# Fitting a nanobody to ribosomal protein uS8

A surface rich in glycine and serine poses a chemical problem: it offers few large side chains to grip, and its hydroxyls and exposed backbone need well-placed partners to repay the cost of shedding water. The site studied here, on small ribosomal subunit protein uS8 from Candidatus Berkelbacteria, mixed such residues with charged and hydrophobic ones. All structures and changes in binding came from computation, not experiment.

Target sequence: MNDPIADMFIQIQNAQNAQKKTLDVEFSKVKMAILNILKESQKINNFREIVDKRRPAVKKIEIELSQKGSLIKRISRPGRRVYVSGSRIPRPKSPRGLLILSTSEGMMTGEEARKKGLGGEIIGEVI

Starting nanobody: EVQLQASGGGLVQAGGSLRLSCAASRSIASMDLLGWYRQAPGKQRELVASIFRPGPTEYPDSVKGRFAISRDNAENTVYLQMNSLKPEDTAVYYCNTRDDELNNFWGQGTQVTVSS

Residues are numbered sequentially along each chain, without an antibody numbering scheme. Each variant was compared with the parent sequence, the best design up to that point. Mutations are always in the binder.

## 1. L33→D and R98→Y

Mutating L33→D in CDR1 and R98→Y in CDR3 gave far worse predicted binding. In the parent, L33 rested against target S104, while R98 hydrogen-bonded to target S102 and the backbone of T103. The variant could not be placed reliably on the target. Either a new charge beside S104 or the loss of arginine's donors could have been responsible.

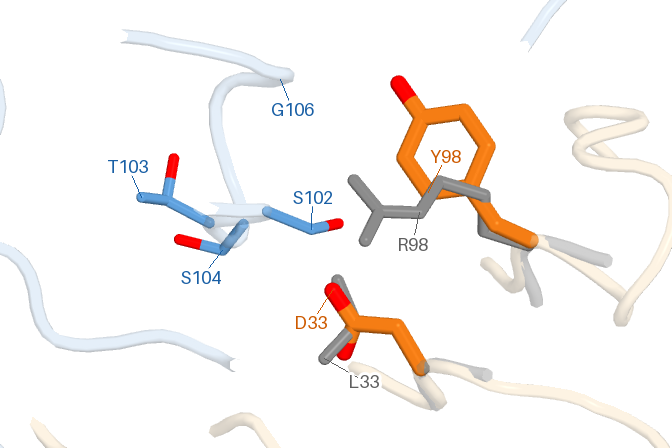
L33→D and R98→Y overlaid on the parent pose near target S102, T103 and S104, with old side chains gray, new ones orange and target residues blue. These views use one predicted model apiece and draw its polar contacts as dashes; some don't hold up in repeat predictions, and the text doesn't count them.

## 2. R98→Y and L102→F

The CDR3 pair R98→Y and L102→F was predicted to bind far worse. Binder L102 had touched V30 in a target helix, and no dependable pose emerged with phenylalanine there. The shared mutation cast suspicion on Y98, whose single hydroxyl is a poor substitute for a guanidinium group.

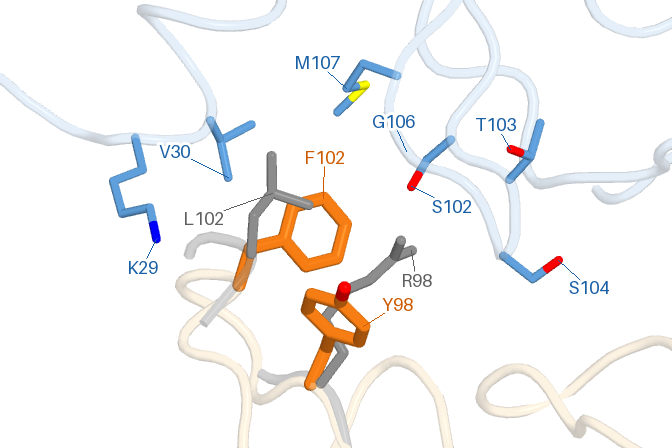
R98→Y and L102→F overlaid on the parent pose near target V30, S102 and T103.

## 3. P56→F

With P56→F alone, in CDR2, the nanobody was predicted to bind better. Proline had contacted only target Y83, whereas phenylalanine also reached V84 and S85, probably burying more of this strand and the adjoining loop.

The wider interface shifted too. Framework residue Y37 gained a hydrogen bond to the backbone of target S104, and L47 settled against that serine. Binder P54 left target R81, E58 exchanged its hydrogen bonds to Y83 and G119 for one to the G86 backbone, and D32 approached the like-charged target E121. This variant became the parent sequence.

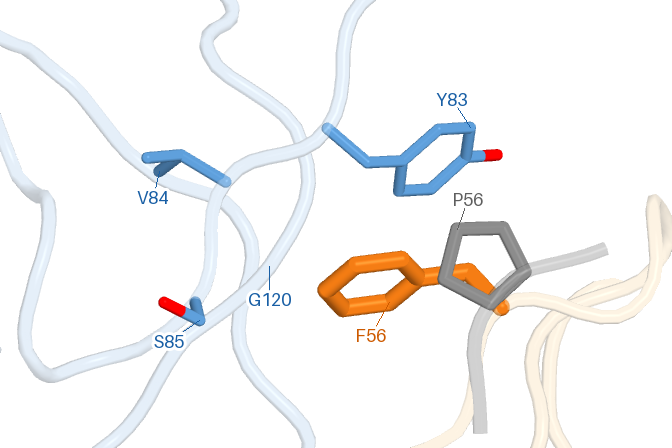
P56→F beside target Y83, V84 and S85.

## 4. L33→Q and E58→S

Predicted binding was worse after L33→Q in CDR1 and E58→S in CDR2. Glutamine kept the contact with target S104, but serine only grazed G119 and lost the hydrogen bond to G86. That loss was a plausible cause, although binder S50 gained a bond to S104 and neither mutation was tested alone.

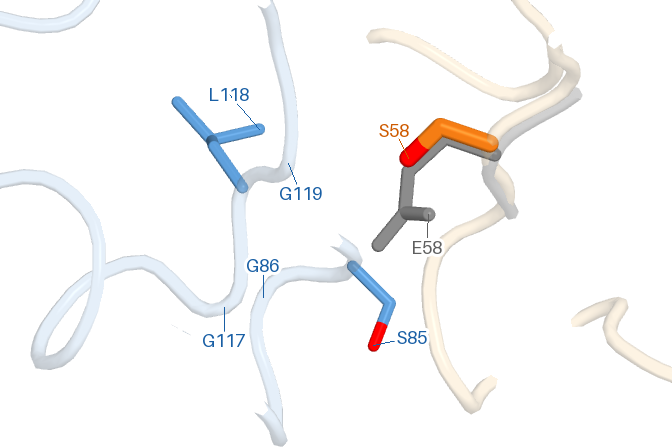
E58→S near target G86 and G119.

## 5. S50→R and F52→G

A variant with S50→R and F52→G, both in CDR2, was predicted to bind far worse. F52 had lain against target Y83, T103 and G120, while S50 had only brushed S104. No convincing complex was found. Removing a central ring and adding a long cation nearby could each have disrupted the fit.

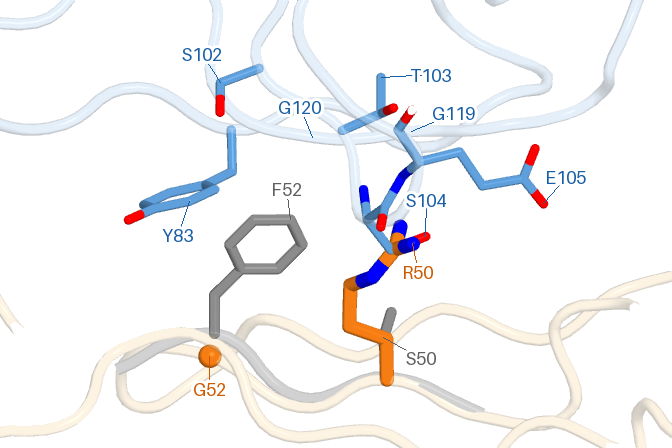
S50→R and F52→G overlaid on the parent pose near target Y83, T103, S104 and G120.

## 6. S50→K

The single CDR2 mutation S50→K was predicted to bind worse. Lysine pressed against target S104 and hydrogen-bonded to it, binder E58 bonded to the G119 backbone, and D100 formed a salt bridge with target R81. However, binder Y37 and L47 lost their hold on S104, and F52 left T103. The longer side chain apparently displaced contacts worth more than those gained.

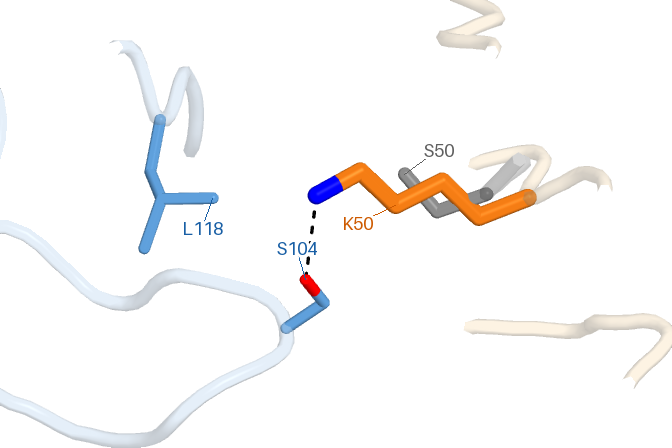
S50→K beside target S104 and L118.

## 7. L33→T and R98→W

Combining L33→T in CDR1 with R98→W in CDR3 made predicted binding far worse. With no trustworthy pose, the fate of the contacts with target S102, T103 and S104 was unknown. Tryptophan has one donor on a rigid ring and probably could not reproduce arginine's bonds, though threonine may have contributed.

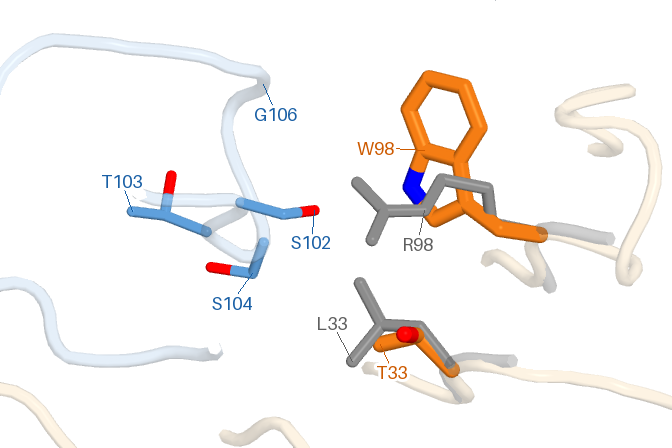
L33→T and R98→W overlaid on the parent pose near target S102, T103 and S104.

## 8. F52→L

On its own, F52→L in CDR2 was predicted to bind far worse. Phenylalanine had spanned target Y83, T103 and G120, and leucine yielded no credible pose. Hydrophobicity alone thus seemed insufficient. A flat ring can lie close against a tyrosine and a glycine backbone in a way that a branched chain cannot.

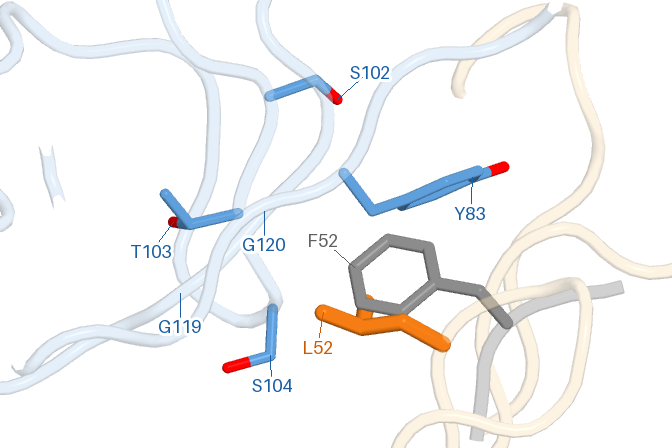
F52→L near target Y83, T103 and G120.

## 9. F56→N and E58→T

Together, F56→N and E58→T in CDR2 were predicted to bind worse. Asparagine retained only a glancing contact with target Y83, and threonine gave up the G86 hydrogen bond for faint contacts with L118 and G119. Binder L47 also left target S104. New links from binder D32 to Y83 and D100 to R81 evidently did not compensate.

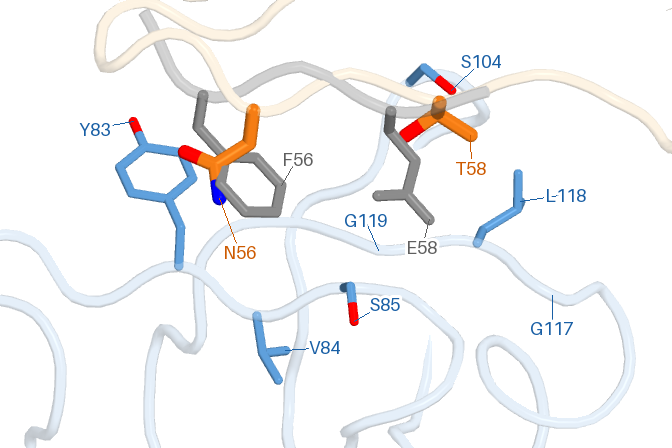
F56→N and E58→T near target Y83, V84, L118 and G119.

## 10. F52→W and P54→S

The CDR2 mutations F52→W and P54→S led to better predicted binding. Tryptophan kept the contacts with target Y83, T103 and G120 and extended to S102 and E121. Serine lay against Y83 as proline had, and binder E58 gained a hydrogen bond to the G119 backbone. The broader ring was an attractive explanation, but serine might also have relaxed the loop. Both mutations were carried into the new parent sequence.

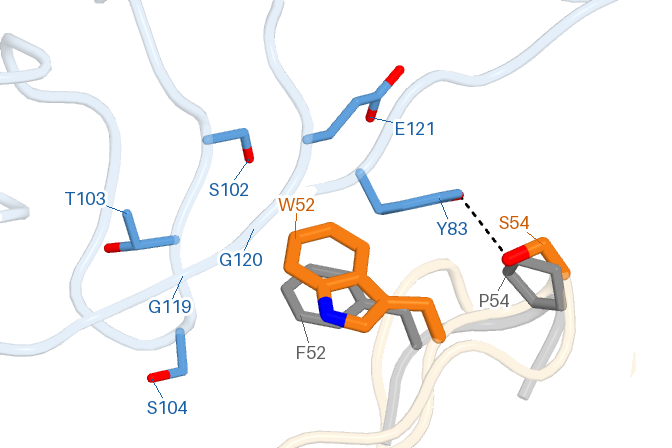
F52→W and P54→S among target Y83, S102, T103, G120 and E121.

## 11. E101→S and N103→R

In CDR3, E101→S with N103→R was predicted to bind far worse. Binder N103 had hydrogen-bonded to target K29, which arginine scarcely reached. Position 101 went from skimming S28, K29 and V30 to skimming only the last two. Besides costing a bond, the pair removed an acid and added a base near a lysine, which was probably unfavorable.

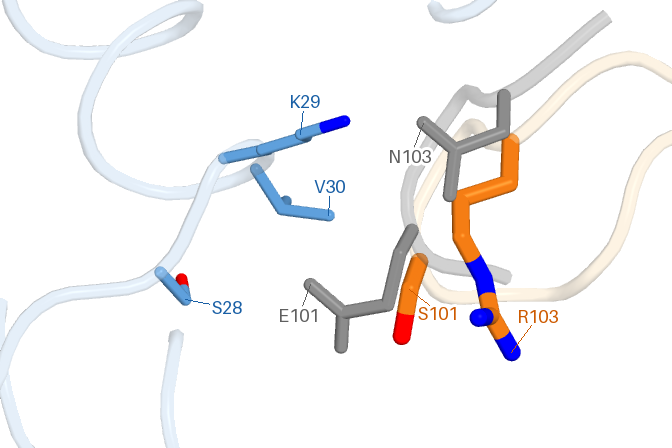
E101→S and N103→R near target S28, K29 and V30.

## 12. F56→S

Predicted binding became far worse with F56→S alone, in CDR2. The ring had covered target Y83 and V84, whereas serine made only marginal contact with Y83. This isolated the value of phenylalanine here, most likely as nonpolar cover. The salt bridge from binder D100 to target R81 reappeared without rescuing the variant.

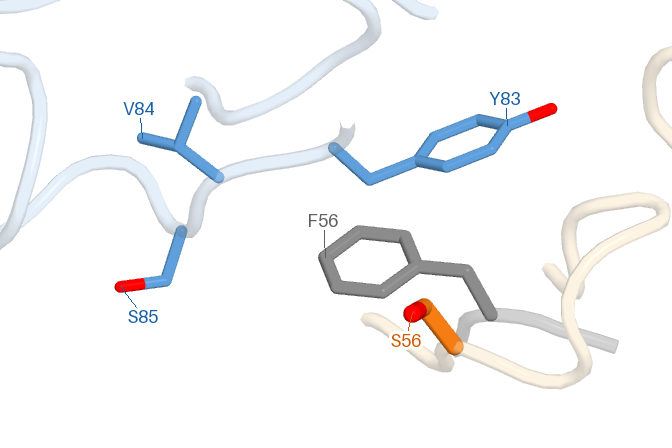
F56→S beside target Y83, V84 and S85.

## 13. L33→M and F56→Q

The variant carrying L33→M in CDR1 and F56→Q in CDR2 was predicted to bind far worse. Methionine preserved the contact with target S104, but glutamine lay only loosely near Y83, V84 and S85. Binder E58 stopped packing against G119, while D100 again paired with R81. A flexible amide seemed unable to replace the ring, though methionine's share was unresolved.

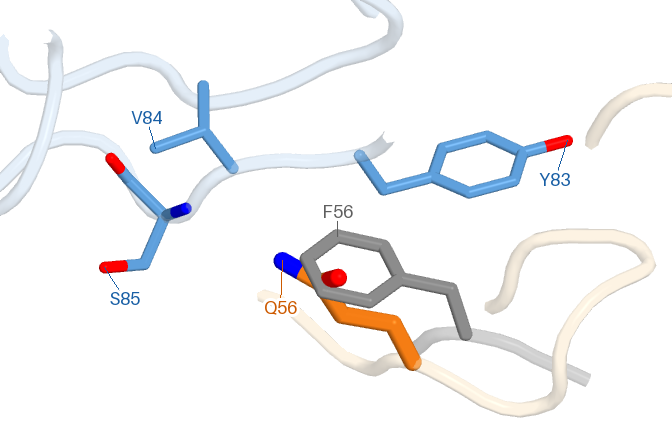
F56→Q beside target Y83, V84 and S85.

## 14. R98→K and N103→D

Making R98→K and N103→D in CDR3 left predicted binding far worse. The original residues had hydrogen-bonded to target S102 and T103, and to K29, respectively, and the variant had no reliable pose. Lysine keeps arginine's charge but lacks its planar array of donors, so geometry may have mattered, as may the change at 103.

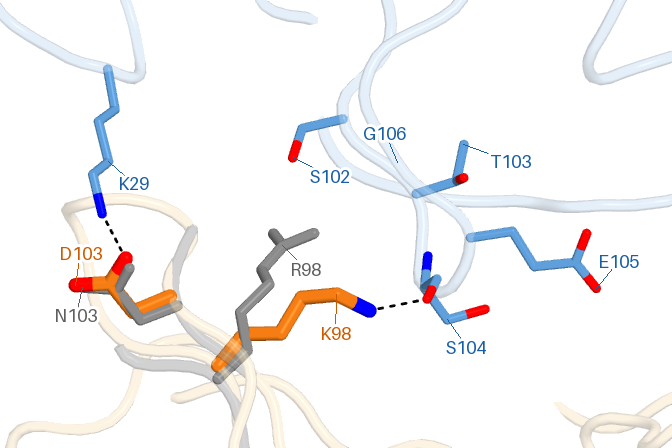
R98→K and N103→D near target K29, S102 and T103.

## 15. F56→L and R98→K

F56→L in CDR2 with R98→K in CDR3 was predicted to bind far worse. Both the cover over target Y83 and V84 and the bonds to S102 and T103 were at stake, and the modelled placement was uncertain. Because K98 was present, the result said little about leucine at 56.

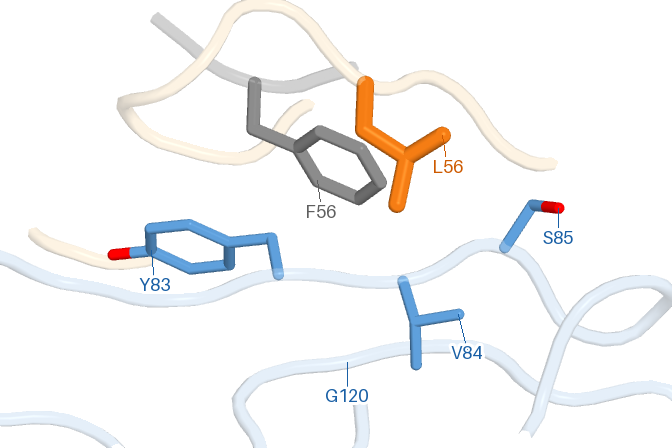
F56→L near target Y83, V84 and S85.

## 16. R98→K and E101→L

For R98→K and E101→L in CDR3, the prediction was far worse binding. Again no clear pose emerged. Since E101 had made only light contact with target S28, K29 and V30, losing arginine's hydrogen bonds was the likelier cause.

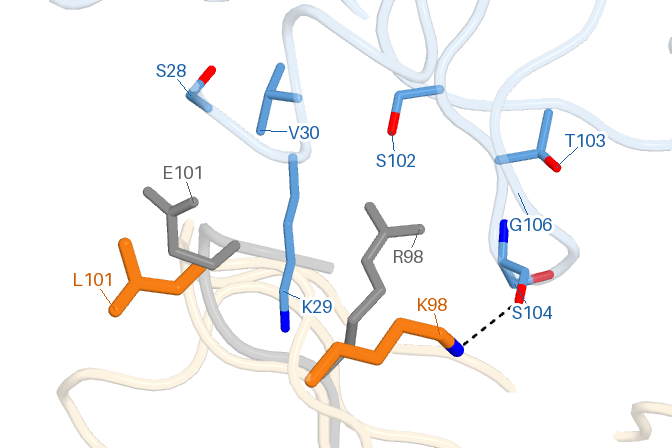
R98→K and E101→L near target K29, V30, S102 and T103.

## 17. L33→N and E58→S

Pairing L33→N in CDR1 with E58→S in CDR2 was predicted to bind worse. Asparagine still met target S104, but serine lost both the close contact with G119 and the hydrogen bond to its backbone. As in variant 4, serine may have been too short to engage this loop.

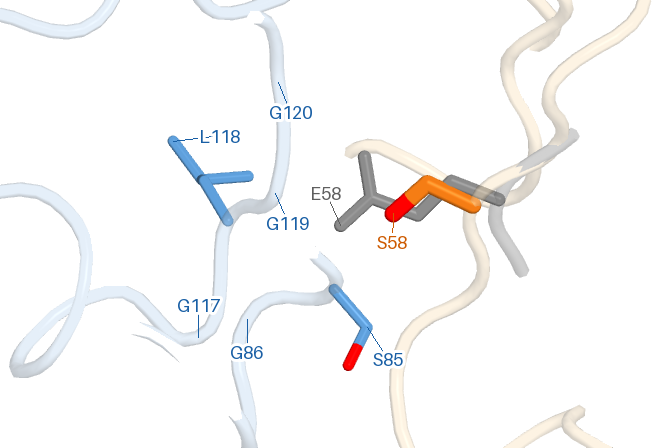
E58→S near target G86, L118 and G119.

## 18. E58→D and E101→D

With E58→D in CDR2 and E101→D in CDR3, the design was predicted to bind better. D58 preserved glutamate's packing and backbone hydrogen bond at target G119. D101 turned faint contacts into close ones with S28 and K29 and hydrogen-bonded to the backbone of K29 and V30. A short carboxylate suits the exposed amide groups at the start of a helix, which suggested a role for D101, although the mutations were not separated. Both were kept.

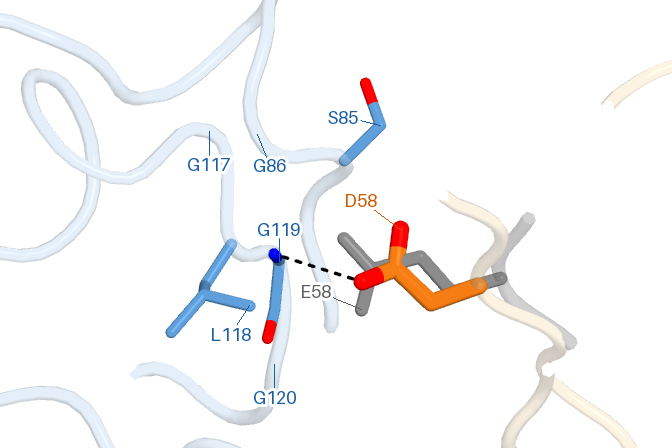
E58→D near target G86, L118 and G119.

## What the predictions favor on uS8

Variant 18 was the best design overall. It carried F52→W, P54→S, P56→F, E58→D and E101→D, had a confidently modelled interface, and was predicted to bind far better than the starting nanobody.

Final sequence: EVQLQASGGGLVQAGGSLRLSCAASRSIASMDLLGWYRQAPGKQRELVASIWRSGFTDYPDSVKGRFAISRDNAENTVYLQMNSLKPEDTAVYYCNTRDDDLNNFWGQGTQVTVSS

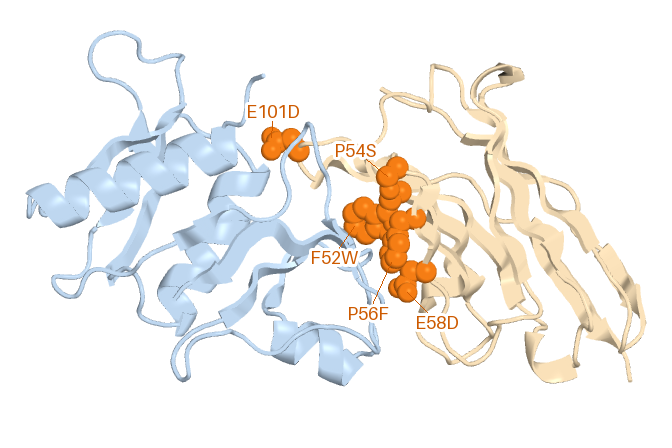
The final complex, with the target pale blue, the binder pale orange and side chains that differ from the start as orange spheres.

The predictions favored two aromatic residues around target Y83: tryptophan at binder position 52, reaching S102, T103 and G120, and phenylalanine at 56, covering V84. Single mutations supported the need for both rings, although tryptophan itself arrived together with S54.

They also favored precise hydrogen bonding, often to backbone. Binder R98 engaged target S102 and T103, an acid at 58 engaged G119, and D101 and N103 met the helix at K29 and V30. Every variant lacking R98 lost a reliable pose, though each carried a second mutation. Around target S104, the preferred arrangement kept binder L33, Y37 and L47 with a small serine at 50, although L33 was never tested alone.

On this computed evidence, the things to avoid were nonaromatic residues at 52, small or polar ones at 56, long cations at 50, and giving up R98 or the acid at 58. A salt bridge to target R81 was no sign of progress, since it appeared only in variants predicted to bind worse.